User: How does a small helical binder grip a site made of β-strands and loops, where greasy side chains lie among amides and exposed backbone? The target is a Legionella protein with a bacterial immunoglobulin-like domain.

Target sequence: MKKRIPGIFGFGLILLSALGNAGTQPKFSIINTVRPPALIAPGDIVGAQYLVTNNTLITRELTLVPLTGVQQITAGPNACQNPFVLAHGQSCFLNLVFNSNFANGVHNGPEICKTVAGGGNVPSQFLCSQPSRTDLLNITVQ

Starting minibinder: QQQMSFAQFQRRFNQMMKLIRKLAGPGLSDEEILAIAAQFFPGGFSPAQEAYIREYLRRRREEEEEEEDDDD

Computed backbone of the complex, before any changes:
Amino acid sequence: MKKRIPGIFGFGLILLSALGNAGTQPKFSIINTVRPPALIAPGDIVGAQYLVTNNTLITRELTLVPLTGVQQITAGPNACQNPFVLAHGQSCFLNLVFNSNFANGVHNGPEICKTVAGGGNVPSQFLCSQPSRTDLLNITVQ
Amino acid sequence: QQQMSFAQFQRRFNQMMKLIRKLAGPGLSDEEILAIAAQFFPGGFSPAQEAYIREYLRRRREEEEEEEDDDD
């Protein structure tokens, strides 16, 4: 957010956010930036990346809900940690790897929730978001 | 994974390193890469697996020095 330039610049940023989430206003935006293959062979390891944004009005501590076969990578530029903290409007890159040796596929998520107070990386049941339908993880092992 | 064949380990480790480079970028240190590998293989590494990882990282460093001359 640039405060040195009056008014007009802030307007442009708001419009971009609205275009990225037409129809609904999720608590946390989770937008696919690297898409995995939909069909993989047994034993294959594939990656996905999402941009996660806190759309709520306060700073949140967030975590990934565990998915069988899916692991989070916490290294890299602006990578989401586990747990991770985002102020209002802040984003990080959620880096994921699906390993087909531990699951026959994955067909939902990633789901991001606020943490349980005092729980570390334990997801709360009540403040969660997933990607839009077209951005859900959808990997079949054949 | 501690039970997988060494050839299977090599293939998976190589695939995972290619993906990590794509997702997290090429500039990760050896320590960062080892931390990621430990997340993926939480049972630890046999001595043979550790030797493979060290040799992989050494060759990766040499290939980074060669990236100026992109012949591949």
């Amino acid at each position: 957010m640039k405060k040195r330039i009056p008014g007009i610049f802030g307007f442009g940023l708001i419009l971009l956010s609205a275009l990225g989430n037409a129809g609904t206003q999720p608590k946390f935006s989770i937008i696919n930036t690297v898409r995995p293959p939909a069909l993989i062979a047994p034993g294959d390891i594939v990656g996905a990346q999402y941009l996660v944004t806190n759309n709520t009005l306060i700073t949140r501590e967030l975590t990934l809900v565990p998915l069988t076969g899916v692991q989070q990578i916490t290294a890299g530029p602006n990578a989401c940690q586990n747990p991770f903290v985002l102020a209002h409007g802040q984003s990080c890159f959620l880096n994921l790897v699906f390993n087909s040796n531990f699951a026959n596929g994955v067909h939902n998520g990633p789901e991001i929730c606020k943490t349980v107070a005092g729980g570390g990386n334990v997801p709360s049941q009540f403040l969660c978001s997933q990607p839009s339908r077209t951005d859900l993880l959808n990997i079949t092992v054949q | 994974q501690q039970q997988m064949s060494f050839a299977q380990f090599q293939r998976r480790f190589n695939q995972m390193m290619k993906l990590i480079r794509k997702l997290a970028g090429p500039g990760l240190s050896d320590e960062e890469i080892l931390a990621i590998a430990a997340q993926f293989f939480p049972g630890g590494f046999s001595p043979a697996q550790e030797a493979y990882i060290r040799e992989y990282l050494r060759r990766r460093r040499e290939e980074e020095e060669e990236e100026e001359d992109d012949d591949d």

Advisor: It has to cover the nonpolar patches while giving partners to the polar groups it takes out of water. Every structure here, like every rise, fall or lack of change in binding, is a computational estimate rather than a measurement. Each round is compared with the parent sequence, the best design up to that point.

User: What happens with phenylalanine in place of Leu28, in the loop after the binder's first helix?

Advisor: Computed binding goes down. Leucine rests against the target's Ala75, whereas the variant has no reliable bound structure. A rigid ring may fit this spot poorly.

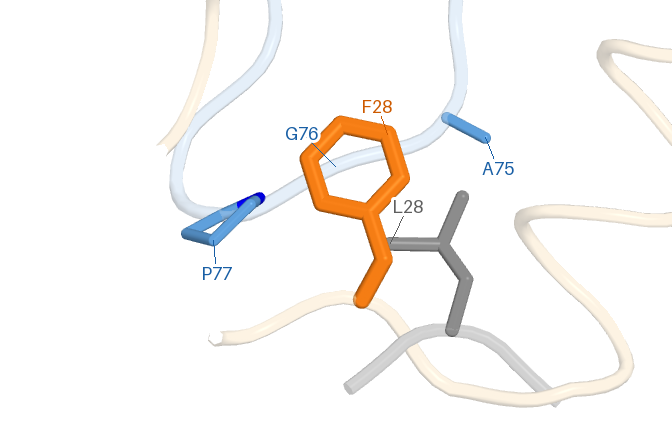
Phenylalanine in place of Leu28 near target Ala75, Gly76 and Pro77, with the old side chain gray, the new one orange and target residues blue. Each close-up shows one of several predicted models, with close polar atoms joined by dashes; only those that persist from model to model count as bonds in the text.

User: And isoleucine in place of Lys22 with methionine in place of Leu23, both in helix 1?

Advisor: The pair lowers computed binding. Lys22 only grazes the target's Val34, but Leu23 lies against Val34 and Asn95 and makes a backbone hydrogen bond to Gln49. The variant's placement is uncertain, and the two effects cannot be separated.

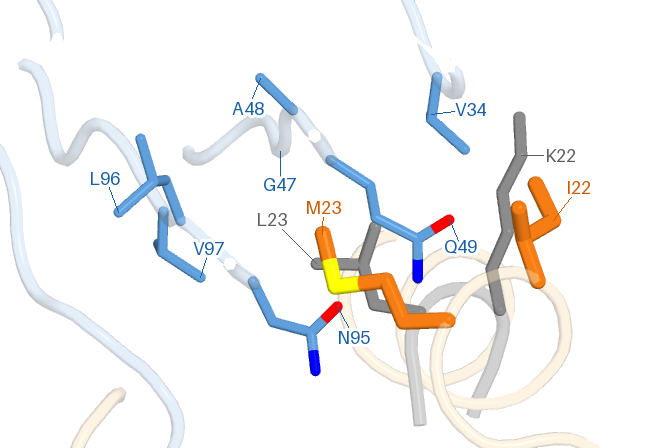
Isoleucine at 22 and methionine at 23, with target Val34, Gln49 and Asn95.

User: What about glycine in place of Leu23 and tyrosine in place of Glu32, in helix 2?

Advisor: Computed binding goes down, and no dependable pose emerges. Glu32 only brushes the target's Ala75. Glycine removes leucine's packing surface and tends to loosen helices, a plausible cost, though tyrosine could contribute too.

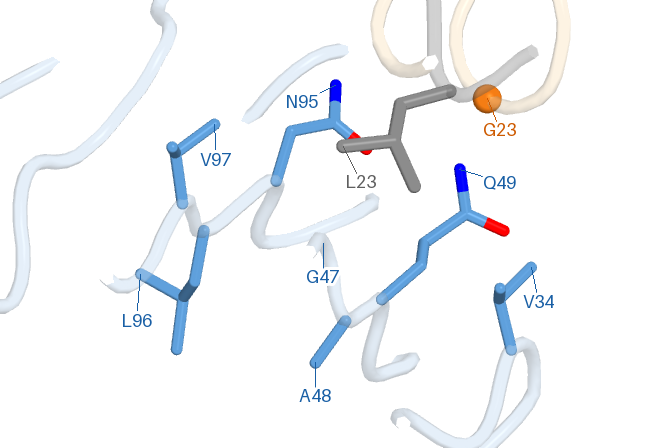
Glycine at 23, overlaid on the parent's pose, with target Val34, Gln49 and Asn95.

User: Histidine in place of Leu23, alone?

Advisor: Computed binding drops, with no trustworthy pose. This loss belongs to position 23. A flat, polar ring probably cannot match leucine's fit against the target's Val34 and Asn95.

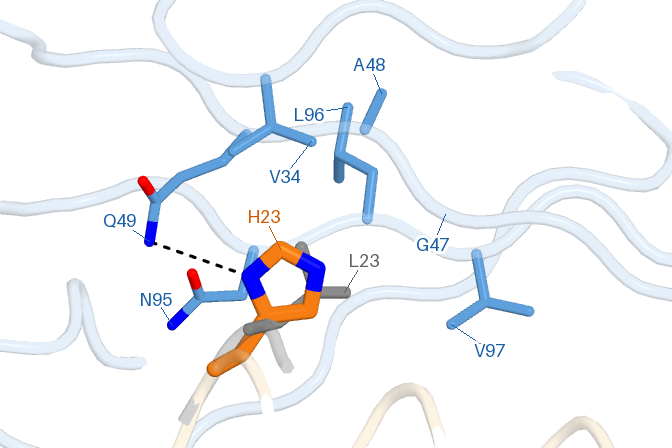
Histidine at 23 beside target Val34, Gln49 and Asn95.

User: How about tyrosine in place of Leu19, in helix 1, with glutamate in place of Gln39, in helix 2?

Advisor: Computed binding goes up, and this becomes the parent sequence. Leucine covers the target's Ile45 and Val46, while tyrosine covers Val46 and Gly47, where the missing side chain may let a ring lie close. Gln39 hydrogen-bonds to the target's Gln71 and Gln72, and glutamate bonds only to Gln71. The binder's Gln15 also gains hydrogen bonds to Asp44 and the Ile45 backbone. Neither substitution can take sole credit.

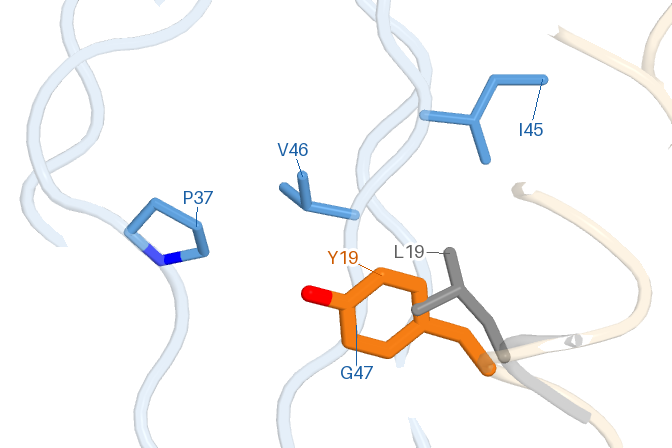
Tyrosine at 19 with target Pro37, Ile45, Val46 and Gly47.

User: Methionine in place of Leu28?

Advisor: Computed binding holds about steady, so leucine stays. Methionine keeps the contact with the target's Ala75 and also reaches Ile73, without clear benefit. This loop position seems to accept a flexible chain more readily than a ring.

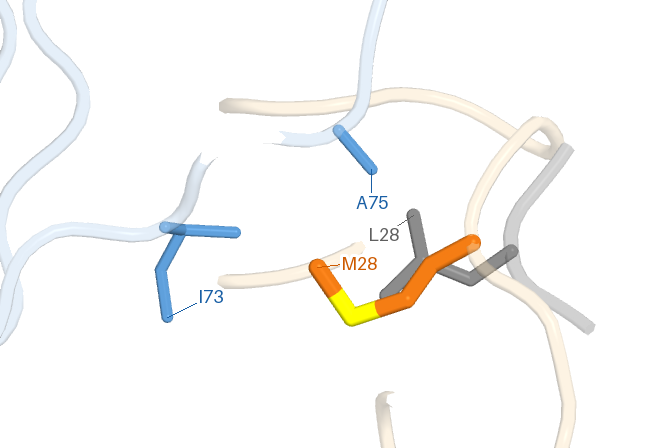
Methionine at 28 with target Ile73 and Ala75.

User: What does lysine in place of Phe40, in helix 2, do?

Advisor: Computed binding goes down sharply. Phenylalanine sits against the target's Ile45, Gln71 and Val97, and the lysine variant cannot be placed with confidence. Burying a charge on this largely nonpolar patch is probably costly.

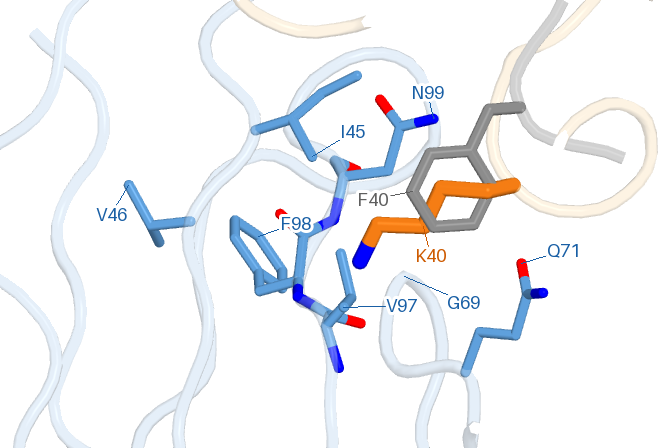
Lysine at 40, overlaid on the parent's pose, with target Ile45, Gln71 and Val97.

User: Leucine in place of Ala24, in helix 1?

Advisor: It brings computed binding down. Alanine lightly touches the target's Ile73, Ala75, Gly76, Pro77 and Asn95. The variant has no settled pose, but so many near neighbors suggest little room for a larger group.

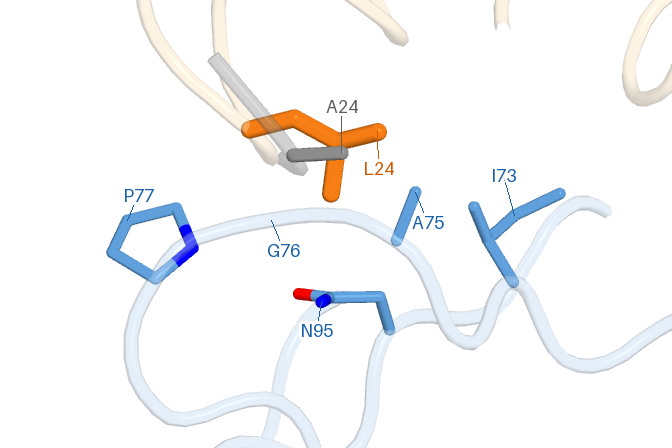
Leucine at 24 with target Ala75, Gly76, Pro77 and Asn95.

User: Glutamine in place of Arg12, also in helix 1?

Advisor: Computed binding goes up, and glutamine is carried forward. Both residues lie against the target's Gly43 and hydrogen-bond to its backbone, but glutamine adds a bond to Asn101. Its shorter, neutral side chain can both donate and accept, which may suit bridging these loops.

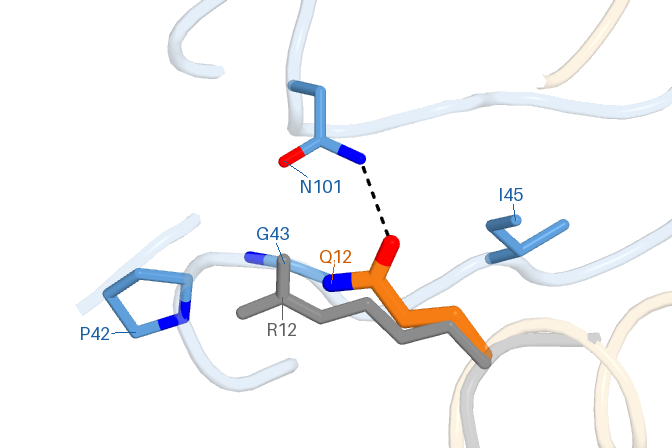
Glutamine at 12 with target Gly43 and Asn101.

User: Serine in place of Ala24?

Advisor: Computed binding falls. Where alanine makes only glancing contacts, serine forms a hydrogen bond to the backbone of the target's Ala75, so the contacts do not explain the loss. Perhaps the bond fails to repay stripping water from the hydroxyl.

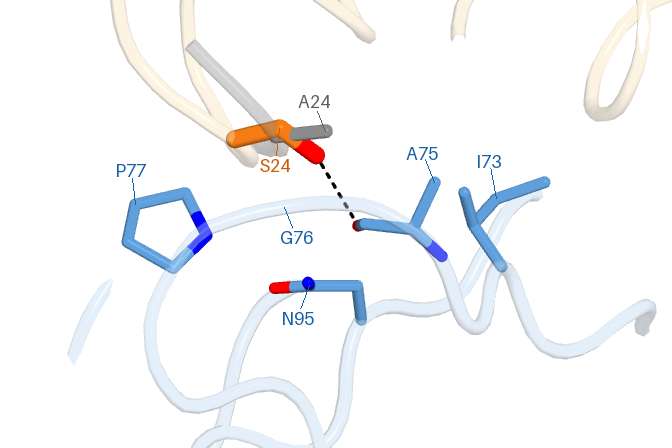
Serine at 24 with target Ala75, Gly76 and Pro77.

User: And isoleucine in place of Phe40?

Advisor: Computed binding goes up by a large margin, giving a new parent sequence. Of phenylalanine's target partners, Ile45, Gln71 and Val97, isoleucine keeps only Val97, but it adds a backbone hydrogen bond to Asn99. The binder's Phe41 now settles on Ile45. A more compact nonpolar residue apparently lets this segment seat better.

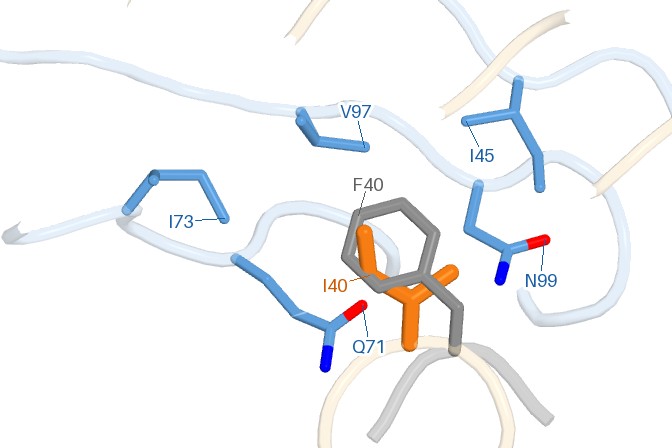
Isoleucine at 40 with target Ile45, Val97 and Asn99.

User: What about leucine in place of Tyr19 with glutamate in place of Leu23?

Advisor: Computed binding goes down steeply, leaving no credible pose. In the parent, Tyr19 covers the target's Val46 and Gly47, and Leu23 nestles among Val34, Gly47, Ala48, Gln49 and Asn95. A buried carboxylate is a likely problem, though losing the ring may matter too.

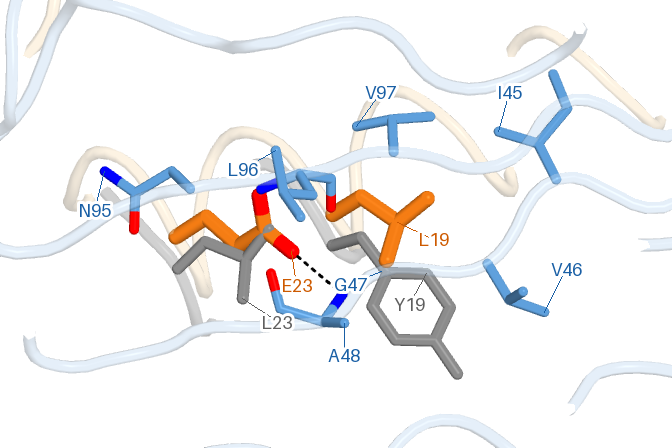
Leucine at 19 and glutamate at 23, with target Val46, Gly47, Ala48 and Asn95.

User: Glutamate in place of Lys22 with isoleucine in place of Ala24?

Advisor: There is a large fall in computed binding. Lys22 by now leans on the target's Val34, which glutamate hardly reaches. Isoleucine presses on Gly76, and the binder's Ile36 gains contact with Ala75. However, the binder loses Gln12's packing on Gly43, Leu28's on Ala75 and Ile40's bond to Asn99. Extra bulk may shift the whole binder, but neither substitution is isolated.

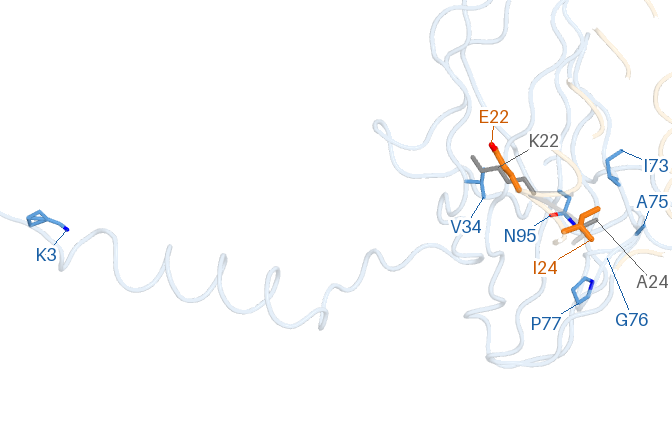
Glutamate at 22 and isoleucine at 24, with target Val34, Ala75 and Gly76.

User: Arginine in place of Gln15, in helix 1, with valine in place of Ile40?

Advisor: Computed binding goes down a long way. Arginine forms a salt bridge with the target's Asp44, but gives up glutamine's packing there and its hydrogen bond to the Ile45 backbone. Valine, one carbon shorter than isoleucine, keeps the Asn99 bond but loses Val97. The binder's Leu23 also slips off Gly47. Either substitution could be responsible.

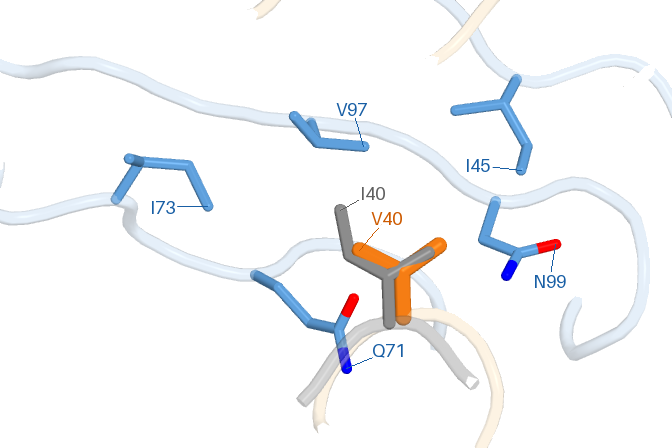
Valine at 40 with target Ile45, Val97 and Asn99.

User: Glutamate in place of Gln8, in helix 1, with arginine in place of Glu39?

Advisor: Computed binding goes up, and both enter the parent sequence. Gln8 has no lasting contact, and glutamate just skims the target's Gly43. Position 39 makes a backbone hydrogen bond to Gln71 before and after. These contacts leave the gain unexplained.

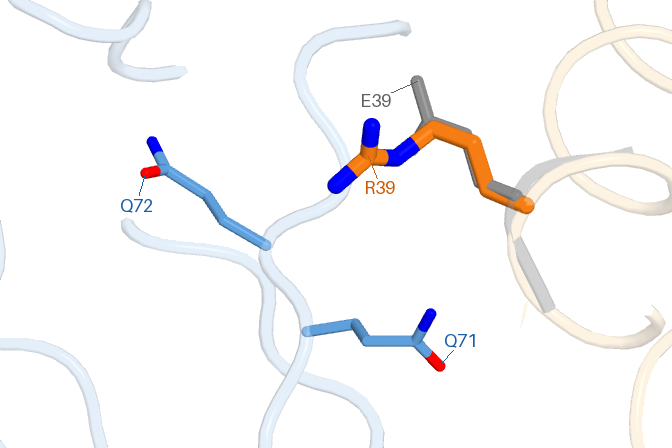
Arginine at 39 with target Gln71 and Gln72.

User: Phenylalanine in place of Tyr19?

Advisor: Down goes computed binding. The ring still covers the target's Val46 and Gly47 but loses the contact tyrosine has here with Ile45. The hydroxyl, with no hydrogen bond to the target evident, may help position the ring.

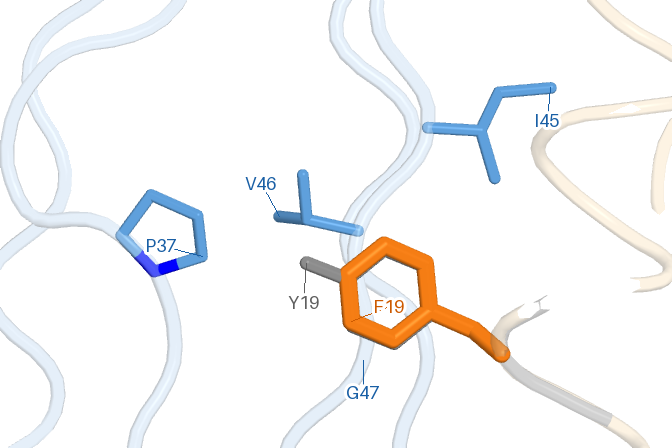
Phenylalanine at 19 with target Ile45, Val46 and Gly47.

User: Alanine in place of Glu68, in helix 3?

Advisor: Computed binding is essentially unchanged, and glutamate stays. Neither residue makes steady contact with the target.

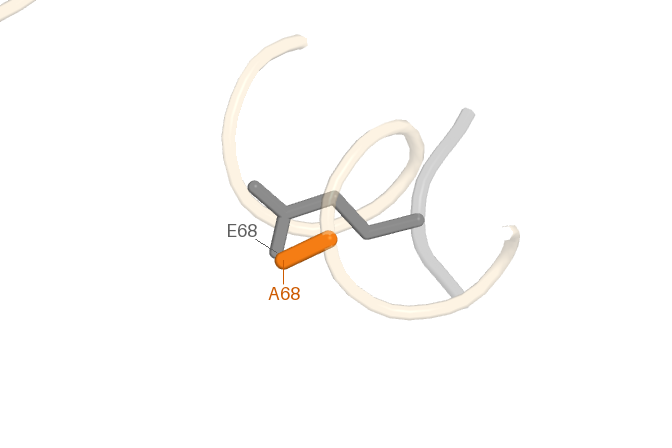
Alanine at 68, with no target residue close enough to draw.

User: Which design comes out best?

Advisor: The one with Glu8, Gln12, Tyr19, Arg39 and Ile40. Its computed binding is far above the start's, and its interface is predicted with confidence.

Its sequence: QQQMSFAEFQRQFNQMMKYIRKLAGPGLSDEEILAIAARIFPGGFSPAQEAYIREYLRRRREEEEEEEDDDD

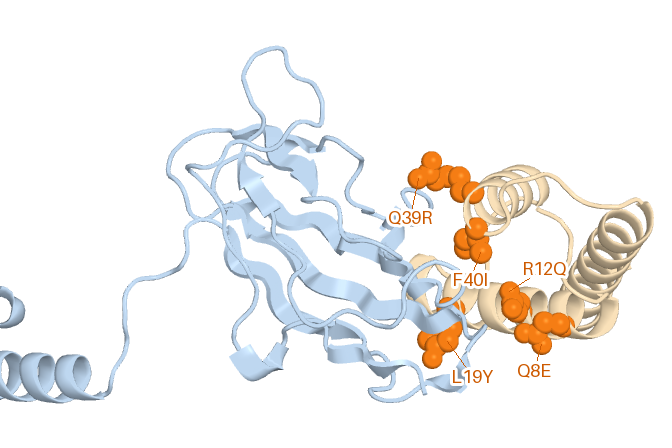
The final complex, with the target pale blue, the binder pale orange and side chains that differ from the start as orange spheres.

User: So what does this target want from a binder?

Advisor: The predictions favor a nonpolar center with well-placed polar groups beside it. Binder Met16, Tyr19 and Phe41 gather around the target's Ile45, with tyrosine preferred to phenylalanine at 19. Leucine suits position 23, against Val34 and the strand from Gly47 to Gln49. Isoleucine is favored at 40, whose backbone bonds to Asn99, and leucine or methionine at 28, over Ala75.

On the polar side, the favored design has Gln12 bridging the target's Gly43 and Asn101, Gln15 bonding to Asp44 and the Ile45 backbone, and Arg11 pairing with Asp44.

The predictions argue against lysine or a return to phenylalanine at 40, phenylalanine at 28, and replacing Leu23 or the small Ala24. An added hydrogen bond or salt bridge does not by itself ensure better computed binding.